# Mutating a minibinder against an Rrf2 family regulator

The target is a bacterial Rrf2 family transcriptional regulator.

Target sequence: MHEGMMAFSKSWGYGVRALVHLASSEDSERRWQSGELAEETGLPASYLSKILSSLATAGLLDSARGRGGGVRLATPADKIKLSDIAAATDDLPGEEPSTGAMIGAPETLVAGLSERWQPYRRGLLEYLATTTVADLMDK

Starting binder sequence: SKFEEFKENLKEAKKFLAELIEILKKLAKETGVSEEIKKAIKKVQEESEEIEDGNPIEDFMIVYSLVQRGFKILIEILSQ

Computed backbone of the complex, before any changes:
């Protein structure tokens, strides 16, 4: 719970890998339990169950409980943007703007570094907003 | 291509992160900071060094997160 920032960063990446794996499955109707998926992807099982739940809550996965349960894609792979995954895993790193309430003298250095960062940030985030799980399957 | 542009932006983001870390280390030395801040800088640096073999998609989120953590540390140093 506390300071899961690194876990949140990894949550997005693991979510992307999980969804690409599910999308690449020859049987799109097959349901995967988290343990199966962790084994097949090499993802840490301790994180994967929570990640899959978050993706299901966001409508990207269809989840069923019980025997024969598990997850499968609920949104077609060509309609799942990488930014949708970031939103579902609560890993939108750009949601922590430096507040306009920064009080004091550091504005010039911080502003200068922020200006240098913004073009790369924008290009990276644009990729997330325009790239789908299906696009990654071609790799 | 879109992916090649992504990789180029990621390469530049990694360079920016390295520079930001050096700025943090220099400021921490010059201004004298708490042990909590020293540990935070060290952790950012250690995690940045672990990026070398990553998938570009996964590397992006790590780099992005580390840059944001670096800015938070920077602001904390400059506000003390």
């Amino acid at each position: 719970m506390h300071e899961g920032m690194m876990a949140f960063s990894k949550s997005w990446g693991y979510g992307v890998r999980a969804l690409v794996h599910l999308a690449s499955s020859e049987d799109s109707e097959r349901r995967w339990q988290s343990g199966e998926l962790a084994e097949e992807t090499g993802l840490p099982a301790s994180y994967l169950s929570k990640i899959l739940s978050s993706l299901a809550t966001a409508g990207l996965l269809d989840s069923a409980r019980g025997r024969g349960g598990g997850v499968r894609l609920a949104t077609p792979a060509d309609k799942i943007k990488l930014s949708d995954i970031a939103a579902a895993t609560d890993d939108l790193p750009g949601e922590e703007p430096s507040t306009g309430a920064m009080i004091g003298a550091p504005e010039t250095l911080v502003a200068g570094l922020s200006e240098r960062w913004q073009p790369y940030r924008r290009g990276l985030l644009e990729y997330l907003a325009t790239t789908t799980v299906a696009d990654l399957m071609d790799k | 291509s879109k992916f090649e542009e992504f990789k180029e932006n990621l390469k530049e983001a990694k360079k920016f992160l390295a520079e930001l870390i050096e700025i943090l280390k220099k400021l921490a030395k010059e201004t004298g900071v708490s042990e909590e801040i020293k540990k935070a800088i060290k952790k950012v640096q250690e995690e940045s060094e672990e990026i070398e073999d990553g998938n570009p998609i996964e590397d992006f989120m790590i780099v992005y997160s580390l840059v944001q953590r670096g800015f938070k540390i920077l602001i904390e140093i400059l506000s003390q």

Nothing here has been assayed: all structures and effects on binding are computed predictions.

## Step 1

Problem: The starting binder is the first baseline. How does it fare with p.Glu12Gln in helix 1, p.Glu47Pro in helix 2 and p.Tyr64Glu in helix 3?

Solution: Predicted binding is essentially unchanged, and the baseline stays. Binder Gln12 still meets target Tyr120, while Pro47 lets go of target Met6. Binder Glu64 loses tyrosine's contact with target Leu125 and its hydrogen bond to the Gly94 backbone, but forms a salt bridge with target Arg121. That charge pairing may offset the losses.

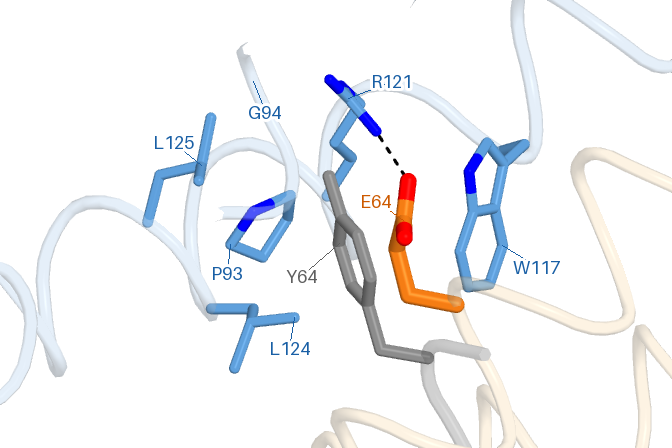
Binder p.Tyr64Glu, with the old side chain gray and the new one orange, beside target Pro93, Trp117 and Arg121 in blue. The close-ups each come from a single predicted structure, whose polar contacts are dashed; the discussion ignores those that don't recur across predictions.

## Step 2

Problem: What follows from p.Phe3Gln and p.Phe16Trp in helix 1, together with p.Tyr64Phe?

Solution: The variant underperforms in silico and is dropped. Binder Gln3 only grazes target Tyr127, where phenylalanine packed. Lacking a hydroxyl, binder Phe64 loses the hydrogen bonds to target Gly94 and Arg121. These losses may outweigh the larger Trp16 reaching target Tyr120, but no mutation is tested alone.

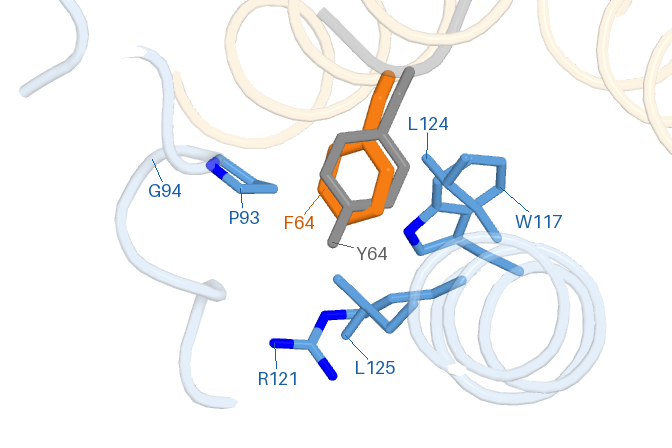
Binder p.Tyr64Phe among target Pro93, Gly94, Trp117 and Arg121.

## Step 3

Problem: What does p.Phe6Leu, in helix 1, do alone?

Solution: Predicted binding is improved, and this becomes the baseline. Binder Leu6 lies against target Leu124 and Tyr127, just as phenylalanine did. Elsewhere, binder Lys2 gains a hydrogen bond to target Thr130, and binder Glu58 meets target Trp12. A smaller side chain that remains hydrophobic plausibly lets the surrounding interface settle better.

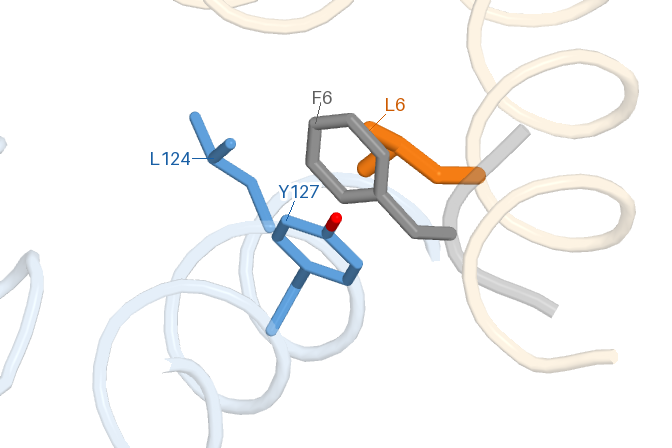
Binder p.Phe6Leu beside target Leu124 and Tyr127.

## Step 4

Problem: With Leu6 in place, how does the binder respond to p.Val67Thr, p.Gln68Asp and p.Ser79Asn, all in helix 3?

Solution: The modelled interface improves, and all three mutations join the baseline. Binder Thr67, similar in shape to valine, stays against target Trp117. Binder Asp68 trades a hydrogen bond to the target Glu95 backbone for packing with Pro93 and Pro97, while binder Asn79 remains peripheral. Binder Met61 and Tyr64 now reach target Leu92, though Tyr64 loses its bond to target Gly94. The shorter aspartate may suit this target loop, but the credit belongs to the set.

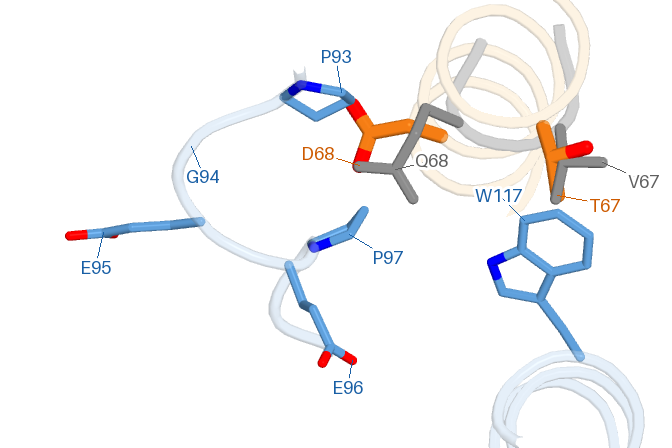
Binder p.Gln68Asp and p.Val67Thr near target Pro93, Pro97 and Trp117.

## Step 5

Problem: How does p.Glu47His, in helix 2, compare with the new baseline?

Solution: It is predicted to bind worse and is set aside. Binder Glu47 touched target Met5; histidine adds target His2 and Met6, including a hydrogen bond to the His2 backbone. However, binder Lys72 and Ile75 both leave target Pro97. Gains at the target's N-terminus may be worth less than that loop packing.

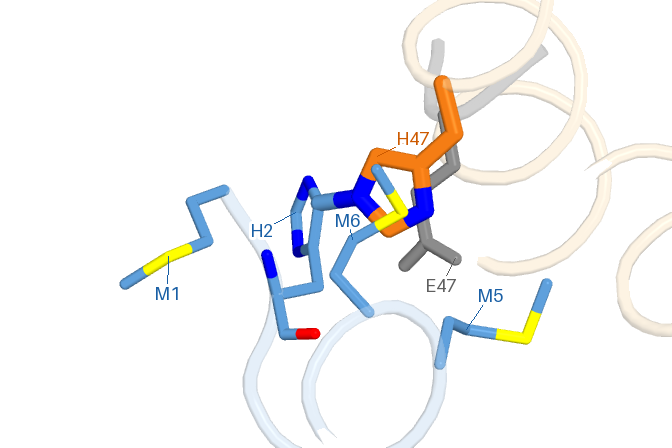
Binder p.Glu47His beside target His2, Met5 and Met6.

## Step 6

Problem: What is the effect of p.Lys42Glu in helix 2, with p.Glu58Gln and p.Phe60Met in helix 3?

Solution: Predicted binding is reduced, so the baseline stands. Binder position 42 has no stable target contact with either charge, and Gln58 loosens from target Trp12. Binder Met60 keeps target Leu124 but exchanges Tyr120 for Tyr127 and Leu128, while binder Leu6 loses target Leu124. Replacing a rigid ring with a flexible chain may unsettle this hydrophobic patch, though the other mutations could contribute.

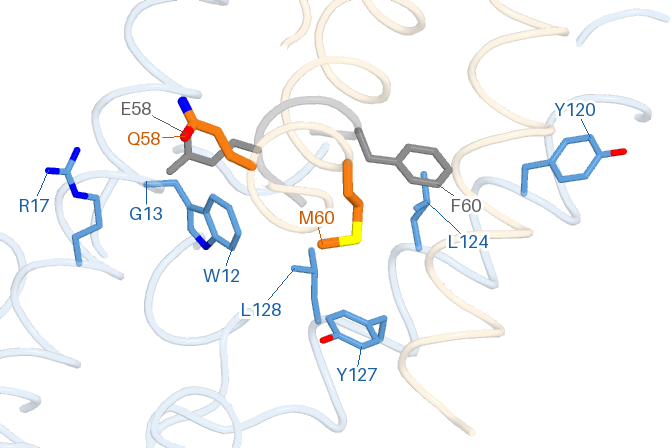
Binder p.Phe60Met and p.Glu58Gln among target Trp12, Tyr120, Leu124 and Tyr127.

## Step 7

Problem: What happens with p.Lys72Leu in helix 3?

Solution: The modelled interface deteriorates, and lysine is retained. Binder Lys72 rested on target Pro97, whereas leucine finds no lasting partner. Binder Ala13 also loses target Tyr120, and binder Met61 and Tyr64 lose target Leu92. Lysine's long hydrocarbon stem probably supplies a reach that branched leucine lacks.

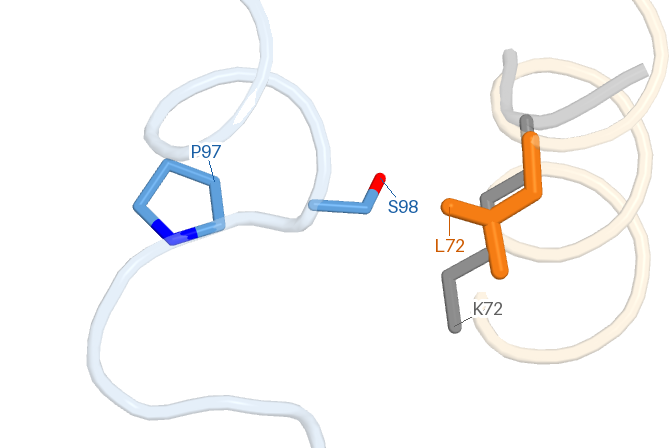
Binder p.Lys72Leu near target Pro97 and Ser98.

## Step 8

Problem: How does the binder fare with p.Lys2Leu in helix 1, plus p.Tyr64Glu and p.Leu78Met in helix 3?

Solution: It is inferior by the score, and nothing is kept. Binder Leu2 still touches target Tyr127 but cannot make lysine's hydrogen bonds to Thr130 and Thr131. Binder Glu64 pairs with target Arg121 while losing Leu92 and Leu125, binder Met78 loses target Met102, and the binder shifts position. Since p.Tyr64Glu is tolerated in step 1, the other mutations are suspects, although that step has a different background.

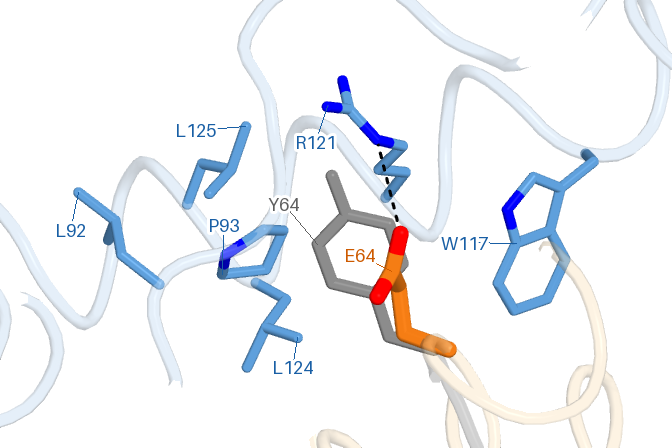
Binder p.Tyr64Glu among target Leu92, Trp117, Arg121 and Leu125.

## Step 9

Problem: What does p.Arg69Met, in helix 3, do to predicted binding?

Solution: The variant underperforms in silico, so arginine stays. Binder Arg69 only brushed target Met5, while methionine nestles against both Met5 and Met6. Binder Tyr64 regains its bond to target Gly94, but it and Met61 lose target Leu92, and binder Asp68 loses target Pro93. As in step 5, N-terminal contact seems to come at the expense of loop packing.

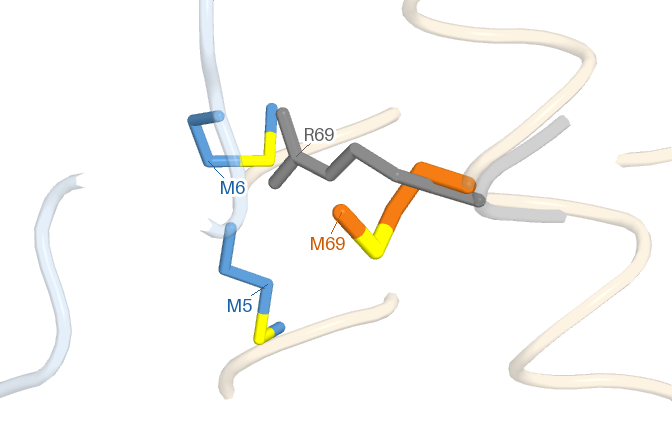
Binder p.Arg69Met beside target Met5 and Met6.

## Step 10

Problem: What results from p.Glu12Arg in helix 1, with p.Lys72Gln and p.Ile75His in helix 3?

Solution: Predicted binding is reduced, and the set is discarded. Binder Arg12 keeps target Tyr120 despite the charge reversal. Binder Gln72 loses target Pro97, and binder His75 merely skims target Met102, where isoleucine engaged Pro97, Thr99 and Val110. A polar ring may fit that largely nonpolar surface poorly, but its effect is not isolated.

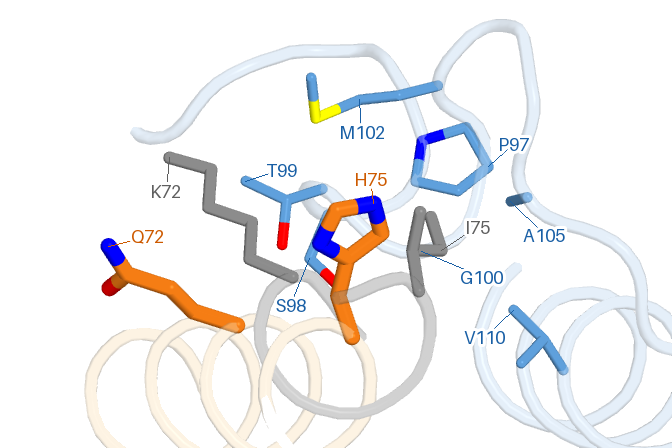
Binder p.Ile75His and p.Lys72Gln near target Pro97, Thr99, Met102 and Val110.

## Step 11

Problem: How do p.Ala13Arg and p.Glu19Leu in helix 1 combine with p.Ser65Glu in helix 3?

Solution: The design is predicted to bind far worse and is rejected. It cannot be placed reliably on the target, so only the old contacts offer clues. Binder Ala13 sat against target Trp117 and Tyr120, where arginine may not fit. Leucine cannot preserve binder Glu19's salt bridge to target Arg116, and binder Glu65 would bring charge near target Phe8 and Pro93. Any of these could contribute.

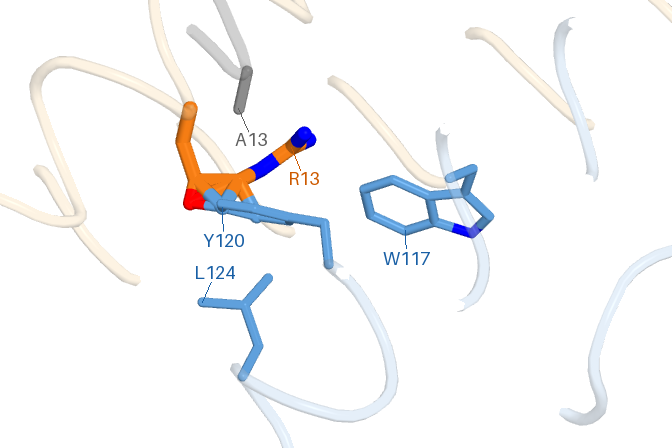
The site of binder p.Ala13Arg, with target Trp117, Tyr120 and Leu124.

## Step 12

Problem: What comes of p.Leu6Met and p.Glu12Asp in helix 1, with p.Glu47Gln in helix 2?

Solution: The modelled interface deteriorates, leaving the baseline in place. Binder Met6 keeps leucine's partners and adds target Gly123, binder Asp12 keeps target Tyr120, and binder Gln47 moves from target Met5 to target Met6. These local changes explain little; the cost may lie in packing lost at target Leu92 and Pro93.

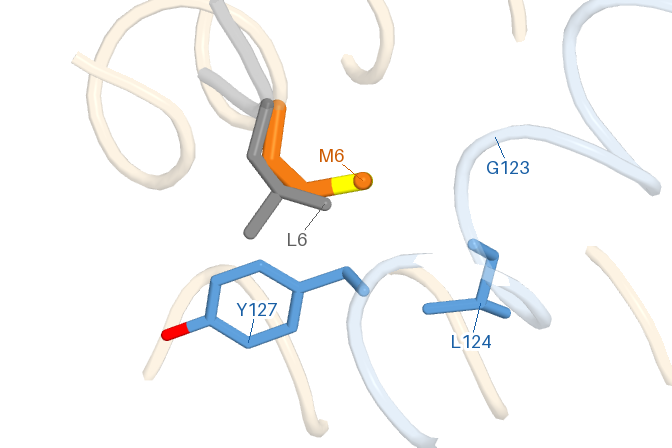
Binder p.Leu6Met beside target Gly123, Leu124 and Tyr127.

## Step 13

Problem: What does p.Phe60Met do by itself?

Solution: Predicted binding is greatly reduced, and phenylalanine stays. Binder Met60 still touches target Tyr120 and Leu124, yet binder Leu6 loses target Leu124, and binder Met61 and Tyr64 lose target Leu92. The aromatic ring probably supports its neighbours' packing. The contacts do not explain why the combination in step 6 suffers less.

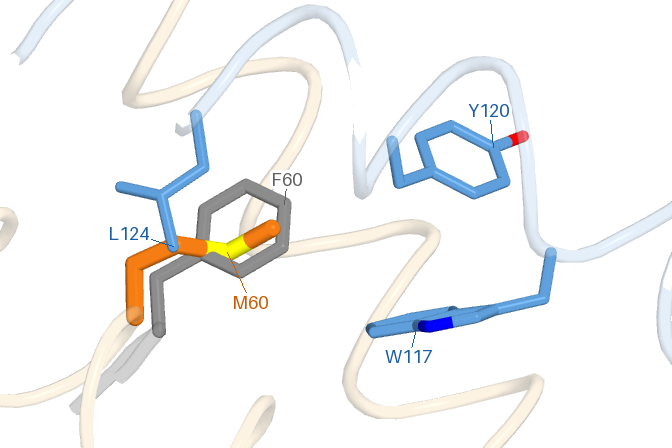
Binder p.Phe60Met beside target Trp117, Tyr120 and Leu124.

## Step 14

Problem: How do p.Lys2Arg and p.Phe3Met in helix 1 fare alongside p.Ser65Ala in helix 3?

Solution: The variant is inferior by the score and is not adopted. Binder Arg2 still hydrogen-bonds to target Thr130 and Thr131 but loses the bond to the Thr130 backbone. Binder Met3 scarcely reaches target Tyr127, and binder Ala65 is as marginal as serine. Binder Lys72 and Ile75 also leave target Pro97, so the cost may be spread across both regions.

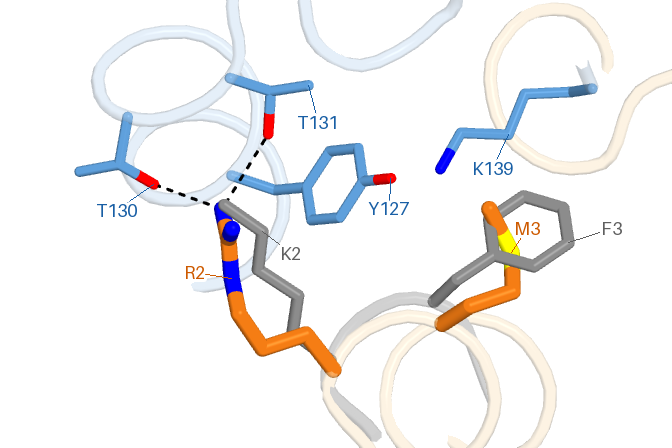
Binder p.Lys2Arg and p.Phe3Met near target Tyr127, Thr130 and Thr131.

## Step 15

Problem: What follows from p.Ile23Val and p.Leu27Met in helix 1, with p.Asp68Pro in helix 3?

Solution: The design underperforms in silico by a wide margin and is dropped. The shorter binder Val23 pulls back from target Leu113, while binder position 27 remains at the fringe of target Leu109. Binder Pro68 meets target Gly94 instead of Pro93 and Pro97. The binder moves, and its Lys2 exchanges hydrogen bonds with target Thr130 and Thr131 for other nearby contacts. Proline, lacking a backbone amide hydrogen, may distort helix 3, though it is not tested alone.

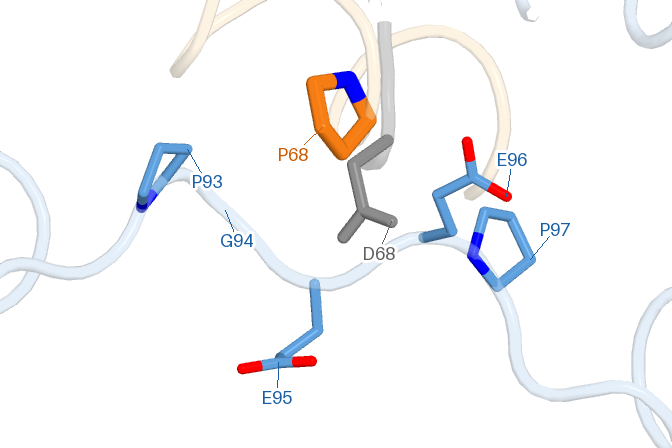
Binder p.Asp68Pro beside target Pro93, Gly94 and Pro97.

## Step 16

Problem: What is the effect of p.Phe3Met alone?

Solution: It is predicted to bind worse, and the baseline holds. Binder Met3 makes only glancing contact with target Tyr127, and a new contact between binder Ile62 and target Met6 apparently does not compensate. Glutamine in step 2 loses the same packing, suggesting that target Tyr127 favors an aromatic partner here.

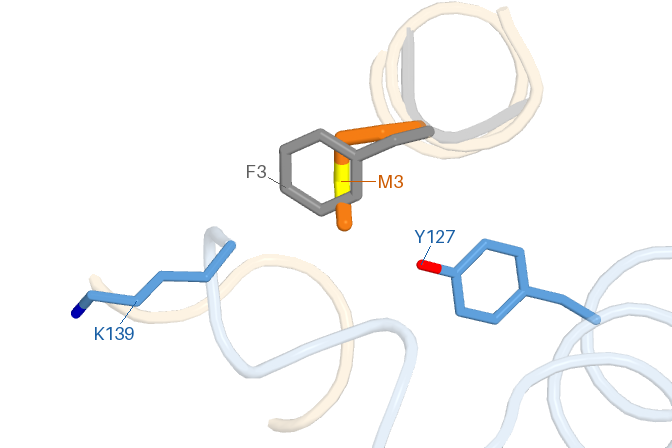
Binder p.Phe3Met near target Tyr127 and Lys139.

## The best design and what the target wants

The best design comes from step 4. It carries p.Phe6Leu, p.Val67Thr, p.Gln68Asp and p.Ser79Asn, outperforms the start in silico, and has a confidently modelled interface.

Final sequence: SKFEELKENLKEAKKFLAELIEILKKLAKETGVSEEIKKAIKKVQEESEEIEDGNPIEDFMIVYSLTDRGFKILIEILNQ

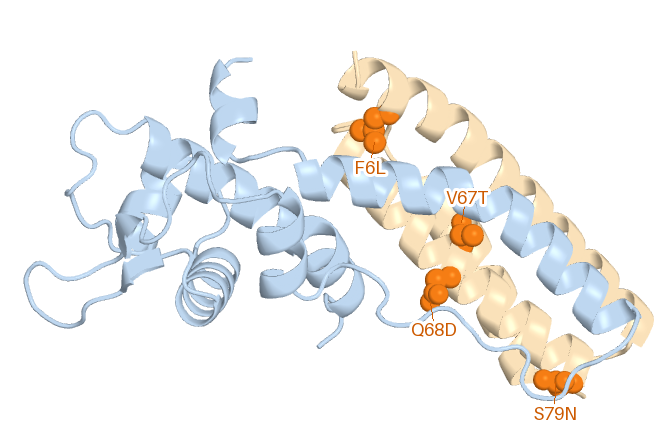
The whole final complex, with the target pale blue, the binder pale orange and the side chains that differ from the start as orange spheres.

The predictions favor hydrophobic packing along the target helix from Leu113 to Tyr127. On the binder, single mutations support aromatic rings at position 3 and especially 60, and leucine over phenylalanine at 6. Combined mutations suggest, less firmly, keeping a small Ala13 and a bulky aliphatic Ile23, with Lys2 hydrogen-bonding to target Thr130 and Thr131, and binder Glu19 pairing with target Arg116.

Along the target loop from Leu92 to Thr99, the predictions favor packing by binder Met61, Tyr64, a short Asp68, a long Lys72 and a nonpolar Ile75, although glutamate at 64 is tolerated in one combination. They disfavor trading this packing for contacts at the target's N-terminus. Arginine at binder position 13 and proline at 68 are also best avoided, though each appears only within a strongly disfavored combination.